# Tuning a nanobody against an ArsR/SmtB transcription factor

The target is an ArsR/SmtB family transcription factor from Photobacterium, possibly one domain of it.

Target sequence: MNTEQATTLFDSLSSGVRLDAWRLLVKAGFEGKVAGEMAREMDIAPNALSFHLKAMLHAGLVSVEQQGRFQRYRANIPVMMDLIAYLTENCCAGETDTECHPDKLSACCPDNRSKRN

Starting nanobody: QVQLVESGGGLVQAGGSLRLSCAASGADLSFLDMTWFRQAPGKEREFVAAVQSKSGSTTYLPSVKGRFTISRDNAKNTVYLQMSSLKPEDTAVYYCGGSEYVDDSDGDYEEYWGQGTQVTVSS

A model of the two together, with the target as the first chain:
């Protein structure tokens, strides 16, 4: 992943609607959710949500499966994990012992508060 | 048969205002989720604004928020897009869209589109 790819993902997520859609799809897990079903749950016009989902698809945040008239969307969890890895690569000046994981970032980087304890 | 007809487009100077109208026939607008989209030359269609039929909630493209206002007049069966502080980048064909859920069917909905109205903002 490079800077241009990362900024594309961030631009897509910088909308309240797209961020809410992303979180809903993450919660839906492997099964995903049909676009119209999502629009009903989010109380948003279906064609407005469809526009946002297509933008997320083009950015690579989601995948779509055509099921007859329905479009089933799923969160692209691998691409999100790649983004997190990109943001945290070489953290703590590369002094991590084996890994710099999102759930271990506080262990990787020194506390930036000046304390004597 | 549902028809949506846009009007109110034209040429305007930067910083100016326009009001677009979308008149519906063949359906009661109060049951439709209404949207405005726009398409600049050589670009894909992009969402501009929406108003839900049930809640009346509105949403906007971030770049137009605070400058554009979507509203509806159910008595006239018409939805409006009031555009102010217009910029050259707002130049596009503006389309009115409508959608409604097909009963309690999970995820199924019908959508309708108008023919578009040209808005040109000169510097």
């Amino acid at each position: 992943m490079n800077t241009e790819q990362a900024t594309t993902l961030f631009d897509s997520l910088s909308s309240g609607v797209r961020l809410d859609a992303w979180r809903l799809l993450v919660k839906a897990g492997f099964e995903g959710k049909v676009a119209g079903e999502m629009a009903r749950e989010m109380d948003i016009a279906p064609n407005a949500l469809s526009f946002h989902l297509k933008a997320m698809l083009h950015a690579g945040l989601v995948s779509v499966e055509q099921q007859g008239r329905f479009q089933r969307y799923r969160a692209n969890i691998p691409v999100m994990m790649d983004l997190i890895a990109y943001l945290t690569e070489n953290c703590c000046a590369g002094e991590t012992d084996t890994e710099c994981h999102p759930d271990k970032l506080s262990a990787c980087c020194p506390d930036n508060r000046s304390k004597r304890n | 048969q549902v028809q949506l007809v846009e009007s109110g487009g034209g040429l305007v100077q930067a910083g100016g205002s326009l009001r677009l109208s979308c008149a519906a026939s063949g359906a009661d607008l109060s049951f439709l989720d209404m949207t405005w989209f726009r398409q600049a030359p050589g670009k894909e269609r992009e969402f501009v604004a929406a108003v839900q039929s049930k809640s009346g909630s509105t949403t906007y493209l971030p770049s137009v928020k605070g400058r554009f206002t979507i509203s509806r007049d159910n008595a006239k069966n018409t939805v409006y897009l009031q555009m102010s502080s217009l910029k050259p980048e707002d130049t596009a064909v503006y389309y009115c869209g409508g959608s409604e859920y097909v009963d309690d069917s999970d995820g199924d909905y019908e959508e309708y589109w108008g023919q578009g109205t040209q808005v040109t903002v000169s510097s």

Residues are numbered sequentially along each chain, without an antibody numbering scheme. All structures here are computed, and each change in binding is a model's prediction rather than a measurement.

The nanobody starts with its CDR1 against the target's Ala45, Pro46 and Asn47, and its CDR2 at Asp43 and Ile44. Framework residues cover the target's Ala48 and Phe51, while CDR3 stretches from Pro46 past Gly36, Glu37 and Arg40 to Arg69 and Phe70.

## 1. D106E

The binder's Asp106, in CDR3, rests against the target's Glu37, which is also negatively charged. Lengthening it to glutamate leaves predicted binding about the same. Glu106 meets the target's Phe70 instead, an apparently even trade, and the starting design stays.

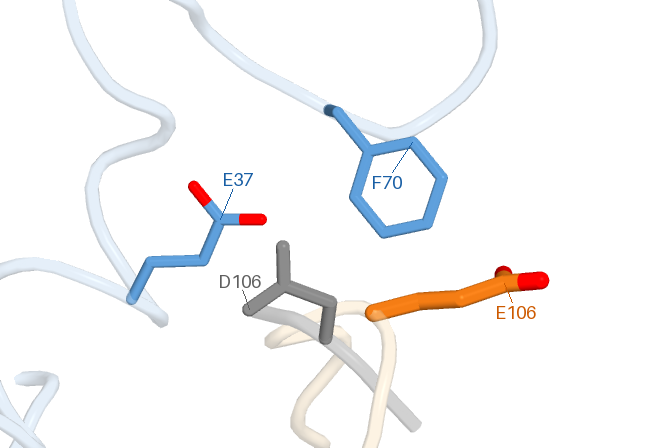
D106E near target Glu37 and Phe70, with the old side chain in gray, the new one in orange and target residues in blue. The close-ups each come from a single predicted structure, whose polar contacts are dashed; the discussion ignores those that don't recur across predictions.

## 2. D108E

Asp108 of the binder forms a salt bridge with the target's Arg69 and touches Phe70. Glutamate here performs much the same in silico and is not kept. It preserves both interactions, suggesting that either acid can serve.

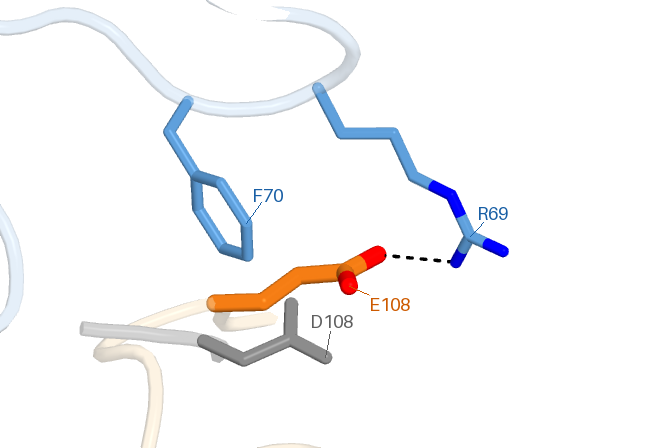
D108E beside target Arg69 and Phe70.

## 3. Q52M

In CDR2, the binder's Gln52 lies against the target's Asp43 and Ile44, hydrogen bonding to the Asp43 backbone. With methionine, the variant is predicted to bind more tightly and becomes the best design so far.

Met52 gives up the hydrogen bond but extends its contact to the target's Ala45, so a nonpolar side chain may suit this loop. The binder's Asp104 also gains a backbone hydrogen bond to target Arg40, which could contribute.

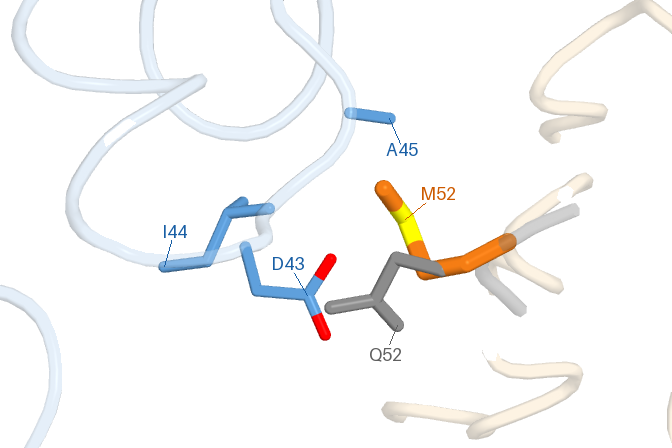
Q52M with target Asp43, Ile44 and Ala45.

## 4. D104S and Y109I

Both mutations fall in the binder's CDR3, where Asp104 has that bond to target Arg40 and Tyr109 covers target Gly36 and Pro46. Together they make little predicted difference and are left behind. Ser104 only grazes Arg40, and Ile109 keeps Pro46 but loses Gly36. The contacts don't explain why these losses are tolerated.

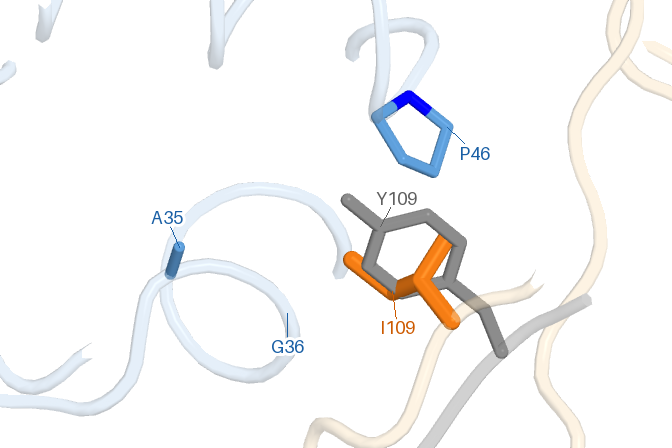
Y109I near target Ala35, Gly36 and Pro46.

## 5. D106I

The binder's Asp106, now against the target's Phe70, becomes isoleucine. This variant outperforms the best design so far in silico and replaces it.

Ile106 keeps the same partner. A hydrocarbon side chain plausibly suits an aromatic ring better than aspartate does, though nearby contacts shift too: the binder's Asp104 settles against target Arg40 as Tyr101 eases away.

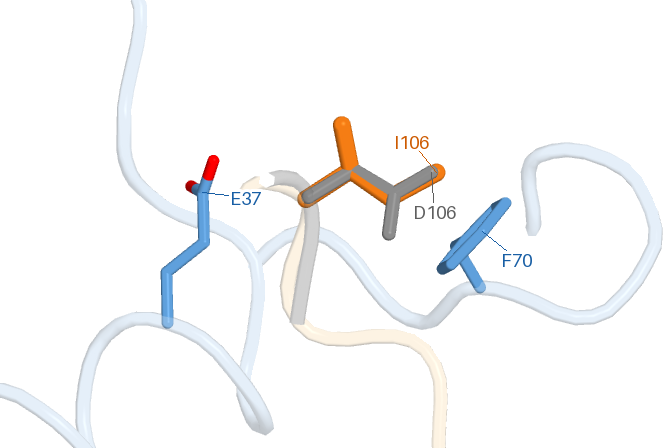
D106I with target Glu37 and Phe70.

## 6. T35Y, D104H, G107Y and D108G

The binder's Thr35 hydrogen bonds to target Asn47, while Asp104 and Asp108 form salt bridges with target Arg40 and Arg69. The binder's Gly107 skims target Val34, Gly36, Glu37 and Phe70. Changing all four is expected to hurt badly, and the variant is dropped.

The model cannot place it reliably. Removing the acids while adding bulky rings could disrupt both charge pairing and fit, but no single mutation can be blamed.

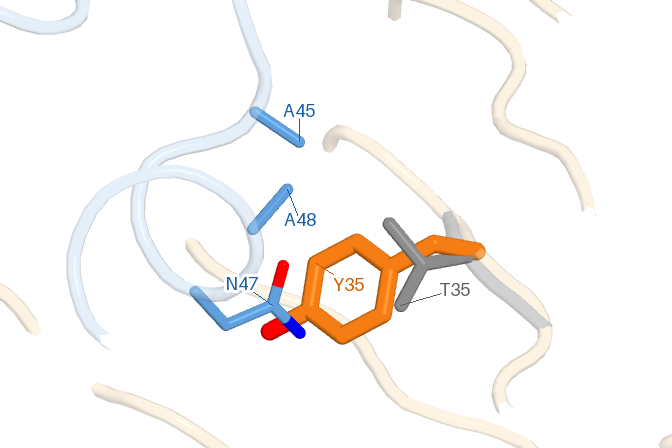
T35Y laid onto the earlier design's pose, near target Ala45, Asn47 and Ala48.

## 7. S57K and D104E

Ser57 in the binder's CDR2 only brushes target Asp43, and Asp104 in CDR3 pairs with target Arg40. Tighter binding is predicted for the double mutant, so both mutations carry forward.

Lys57 lightly touches the target's Met42 and Asp43, while Glu104 lies along Arg40 with a backbone hydrogen bond. The binder's Tyr101 also returns to Arg40. Each new charge sits near an opposite one, which may help, but their effects cannot be separated.

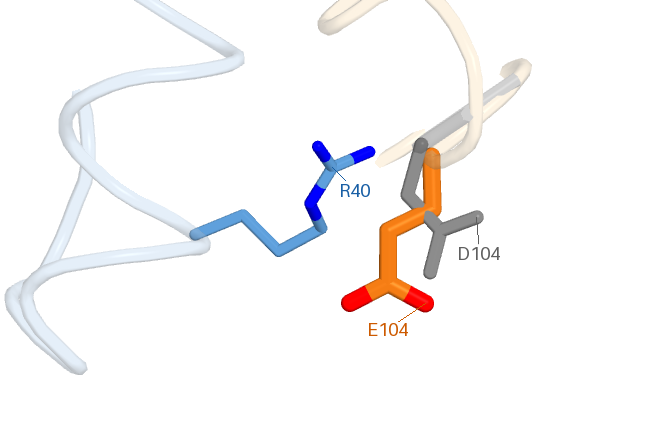
D104E beside target Arg40.

## 8. S105H and Y109L

The binder's Ser105 makes a backbone hydrogen bond to target Arg40, and Tyr109 still covers target Gly36 and Pro46. This pair of mutations underperforms sharply in silico and is discarded.

His105 loses the bond and just reaches the target's Glu37, while Leu109 retains only Pro46. Isoleucine lost the same Gly36 contact in variant 4 without a net penalty, so histidine or leucine's different shape may be responsible.

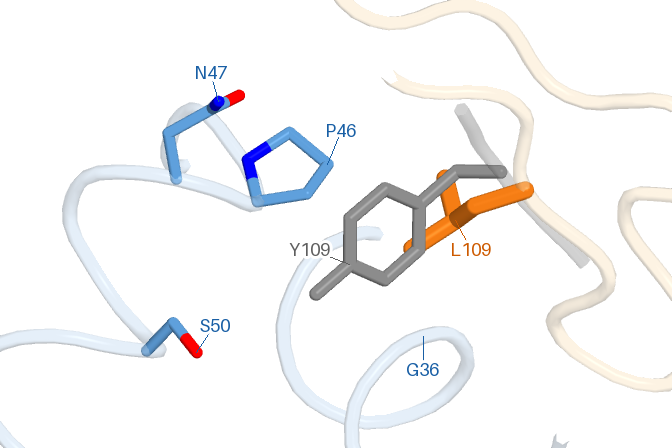
Y109L among target Gly36, Pro46, Asn47 and Ser50.

## 9. K57R

Lys57 of the binder, in faint contact with target Met42 and Asp43, becomes arginine. Predicted binding hardly moves, so lysine stays. Arg57 forms a salt bridge with Asp43 and a hydrogen bond to its backbone, a reminder that extra polar contacts need not bring a net gain.

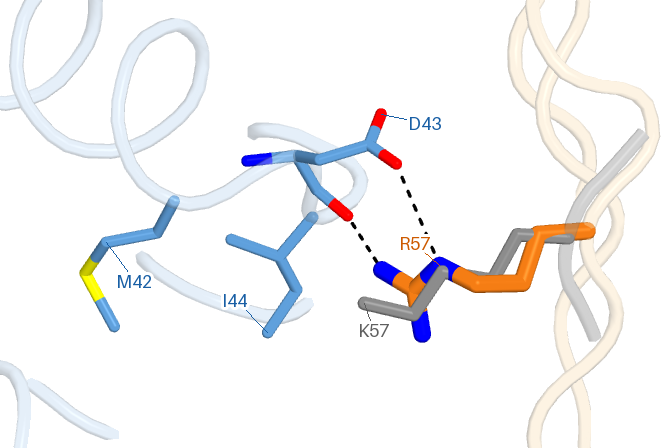
K57R with target Met42, Asp43 and Ile44.

## 10. S105A and I106N

These binder neighbors contact target Arg40 through a backbone hydrogen bond (Ser105) and target Phe70 through packing (Ile106). The variant comes out level in silico and is not adopted. Ala105 keeps the bond, which evidently needs no serine hydroxyl. Asn106 still meets Phe70, so that contact seems to accept a polar residue.

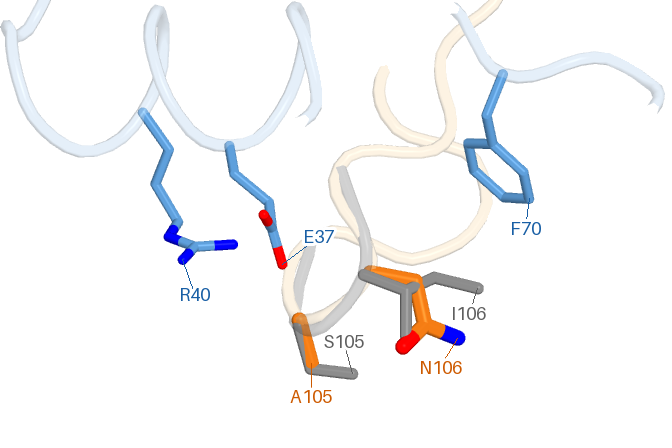
I106N and S105A with target Glu37, Arg40 and Phe70.

## 11. L32F, M52A, S105D and E110R

On the binder, Leu32 has no lasting target contact, and Met52 spans target Asp43, Ile44 and Ala45. The binder's Ser105 bonds to target Arg40, and Glu110 forms a salt bridge with target Arg69. The combination is expected to help and becomes the best design so far.

Locally, contacts shrink. Phe32 and Arg110 have no consistent partner, Ala52 touches only Asp43, and Asp105 grazes target Glu37. Elsewhere, the binder's Asp33 gains a salt bridge with Arg40, and its Glu46 and Phe47 take over from Arg45 and Trp113 against target Phe51. The nanobody may be seating itself differently, though no one mutation can claim the gain.

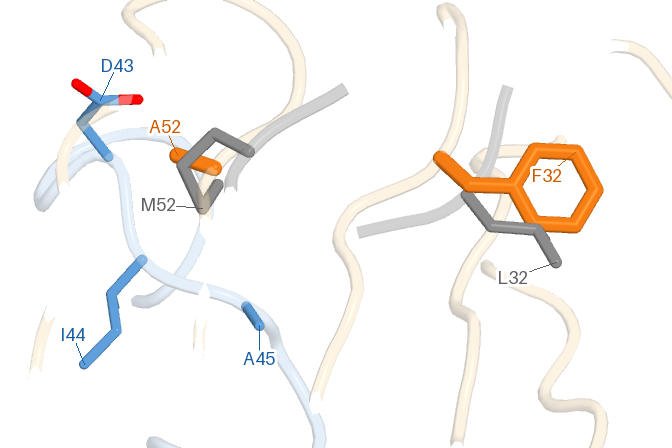
M52A and L32F, shown with target Asp43, Ile44 and Ala45.

## 12. G98P

Gly98, at the base of the binder's CDR3, lightly touches target Asn47. Proline here is predicted to bind far more weakly and is set aside. No reliable binding arrangement emerges, perhaps because its rigid ring prevents a backbone shape that the loop needs.

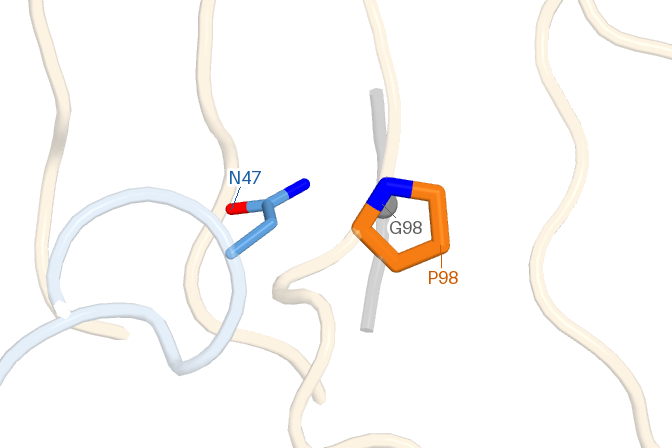
G98P laid onto the earlier design's pose, beside target Asn47.

## 13. Y101V

The binder's Tyr101 nestles against target Gly36, Arg40 and Pro46, hydrogen bonding to the backbones of Gly36 and Arg40. Valine underperforms by a wide margin in silico, so tyrosine remains.

Val101 holds no stable target contact, and the binder's Glu104 loses its salt bridge with Arg40. Valine probably lacks both the reach and the hydrogen-bonding ability this site calls for.

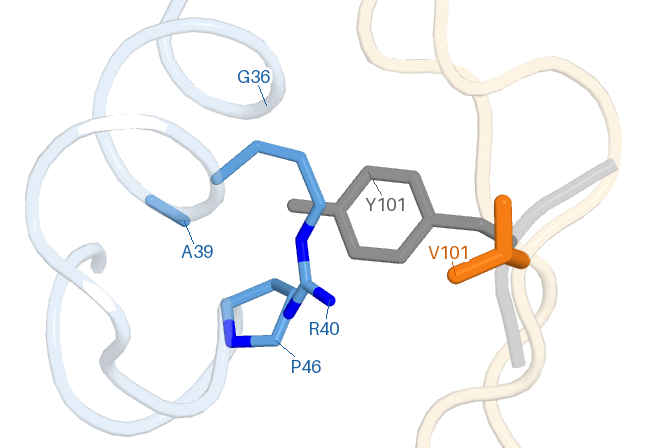
Y101V among target Gly36, Ala39, Arg40 and Pro46.

## 14. Y109F

This mutation removes just the hydroxyl from the binder's Tyr109, which lies over target Gly36 and Pro46. It is expected to hurt and is not kept.

Phe109 retains both contacts, but the binder's Asp33 parts from target Arg40 and its Glu46 from target Phe51. The hydroxyl may help position this design, although variant 4 managed without it and the local contacts offer no explanation.

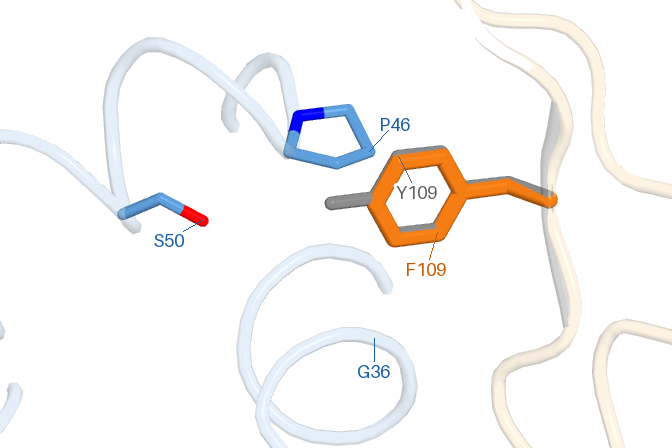
Y109F with target Gly36, Pro46 and Ser50.

## 15. F31N and I106E

The binder's Phe31 has no regular target partner, while Ile106 rests on target Phe70. Changing both leaves predicted binding essentially unchanged, and neither mutation is retained. Asn31 also stays clear, and Glu106 only skims the target's Val34, Glu37 and Phe70. Close packing at 106 appears dispensable in this combination.

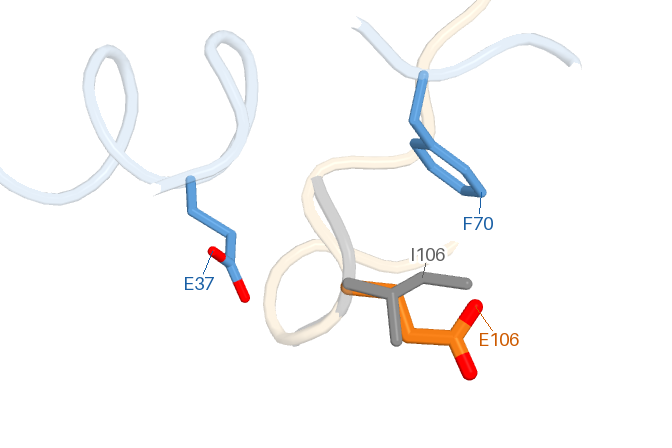
I106E near target Glu37 and Phe70.

## 16. S99R and I106Y

In the binder's CDR3, Ser99 sits against target Pro46 and Ile106 against target Phe70. Enlarging both gives much weaker predicted binding, so the variant is dropped.

The model finds no convincing placement. Since position 106 has accepted several side chains, crowding by Arg99 is a reasonable suspect, but tyrosine could also be too large.

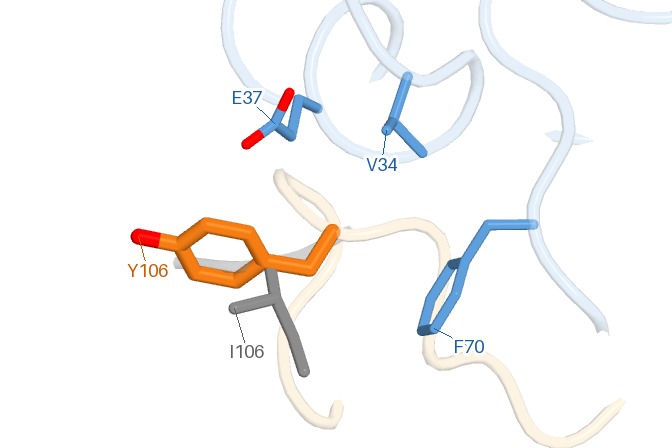
I106Y laid onto the earlier design's pose, near target Val34, Glu37 and Phe70.

## The resulting design

Variant 11 is the best overall, differing from the start by L32F, Q52A, S57K, D104E, S105D, D106I and E110R. It far outperforms the starting nanobody in silico, though its predicted interface is only moderately confident.

Final nanobody: QVQLVESGGGLVQAGGSLRLSCAASGADLSFFDMTWFRQAPGKEREFVAAVASKSGKTTYLPSVKGRFTISRDNAKNTVYLQMSSLKPEDTAVYYCGGSEYVDEDIGDYREYWGQGTQVTVSS

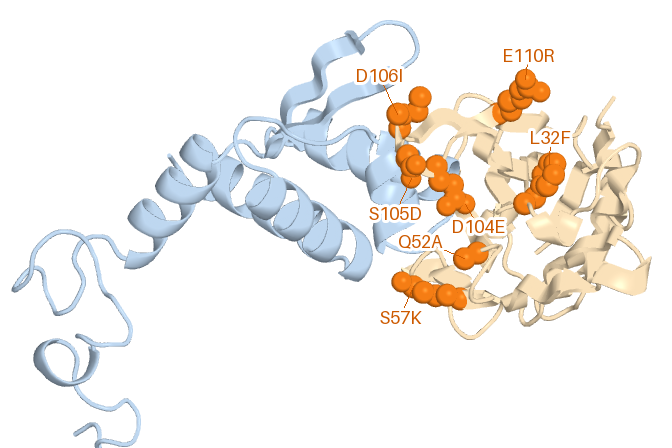
The final complex, with the target in pale blue, the binder in pale orange and side chains that differ from the start as orange spheres.

## What this target wants from a binder

The predictions favor tyrosines at binder positions 101 and 109, covering the target's Gly36 and Pro46, with Tyr101 also bonding to the target backbone. They favor acidic partners for the target's arginines: Asp33 and Glu104 at Arg40, and either acid at 108 for Arg69.

The best modelled interface also uses the binder's Thr35 to hydrogen bond with target Asn47, and its framework Phe37 and Phe47 to cover target Phe51. Near target Asp43, it has a nonpolar residue at 52, Ser55 as a hydrogen-bond partner, and lysine at 57, where arginine does about as well. Isoleucine at 106 suits target Phe70, though that position is fairly forgiving.

The predictions argue against proline at binder position 98, valine at 101 and phenylalanine at 109. Bulky residues at 35, 99, 105 and 107 also deserve caution, although each fared poorly only alongside other mutations.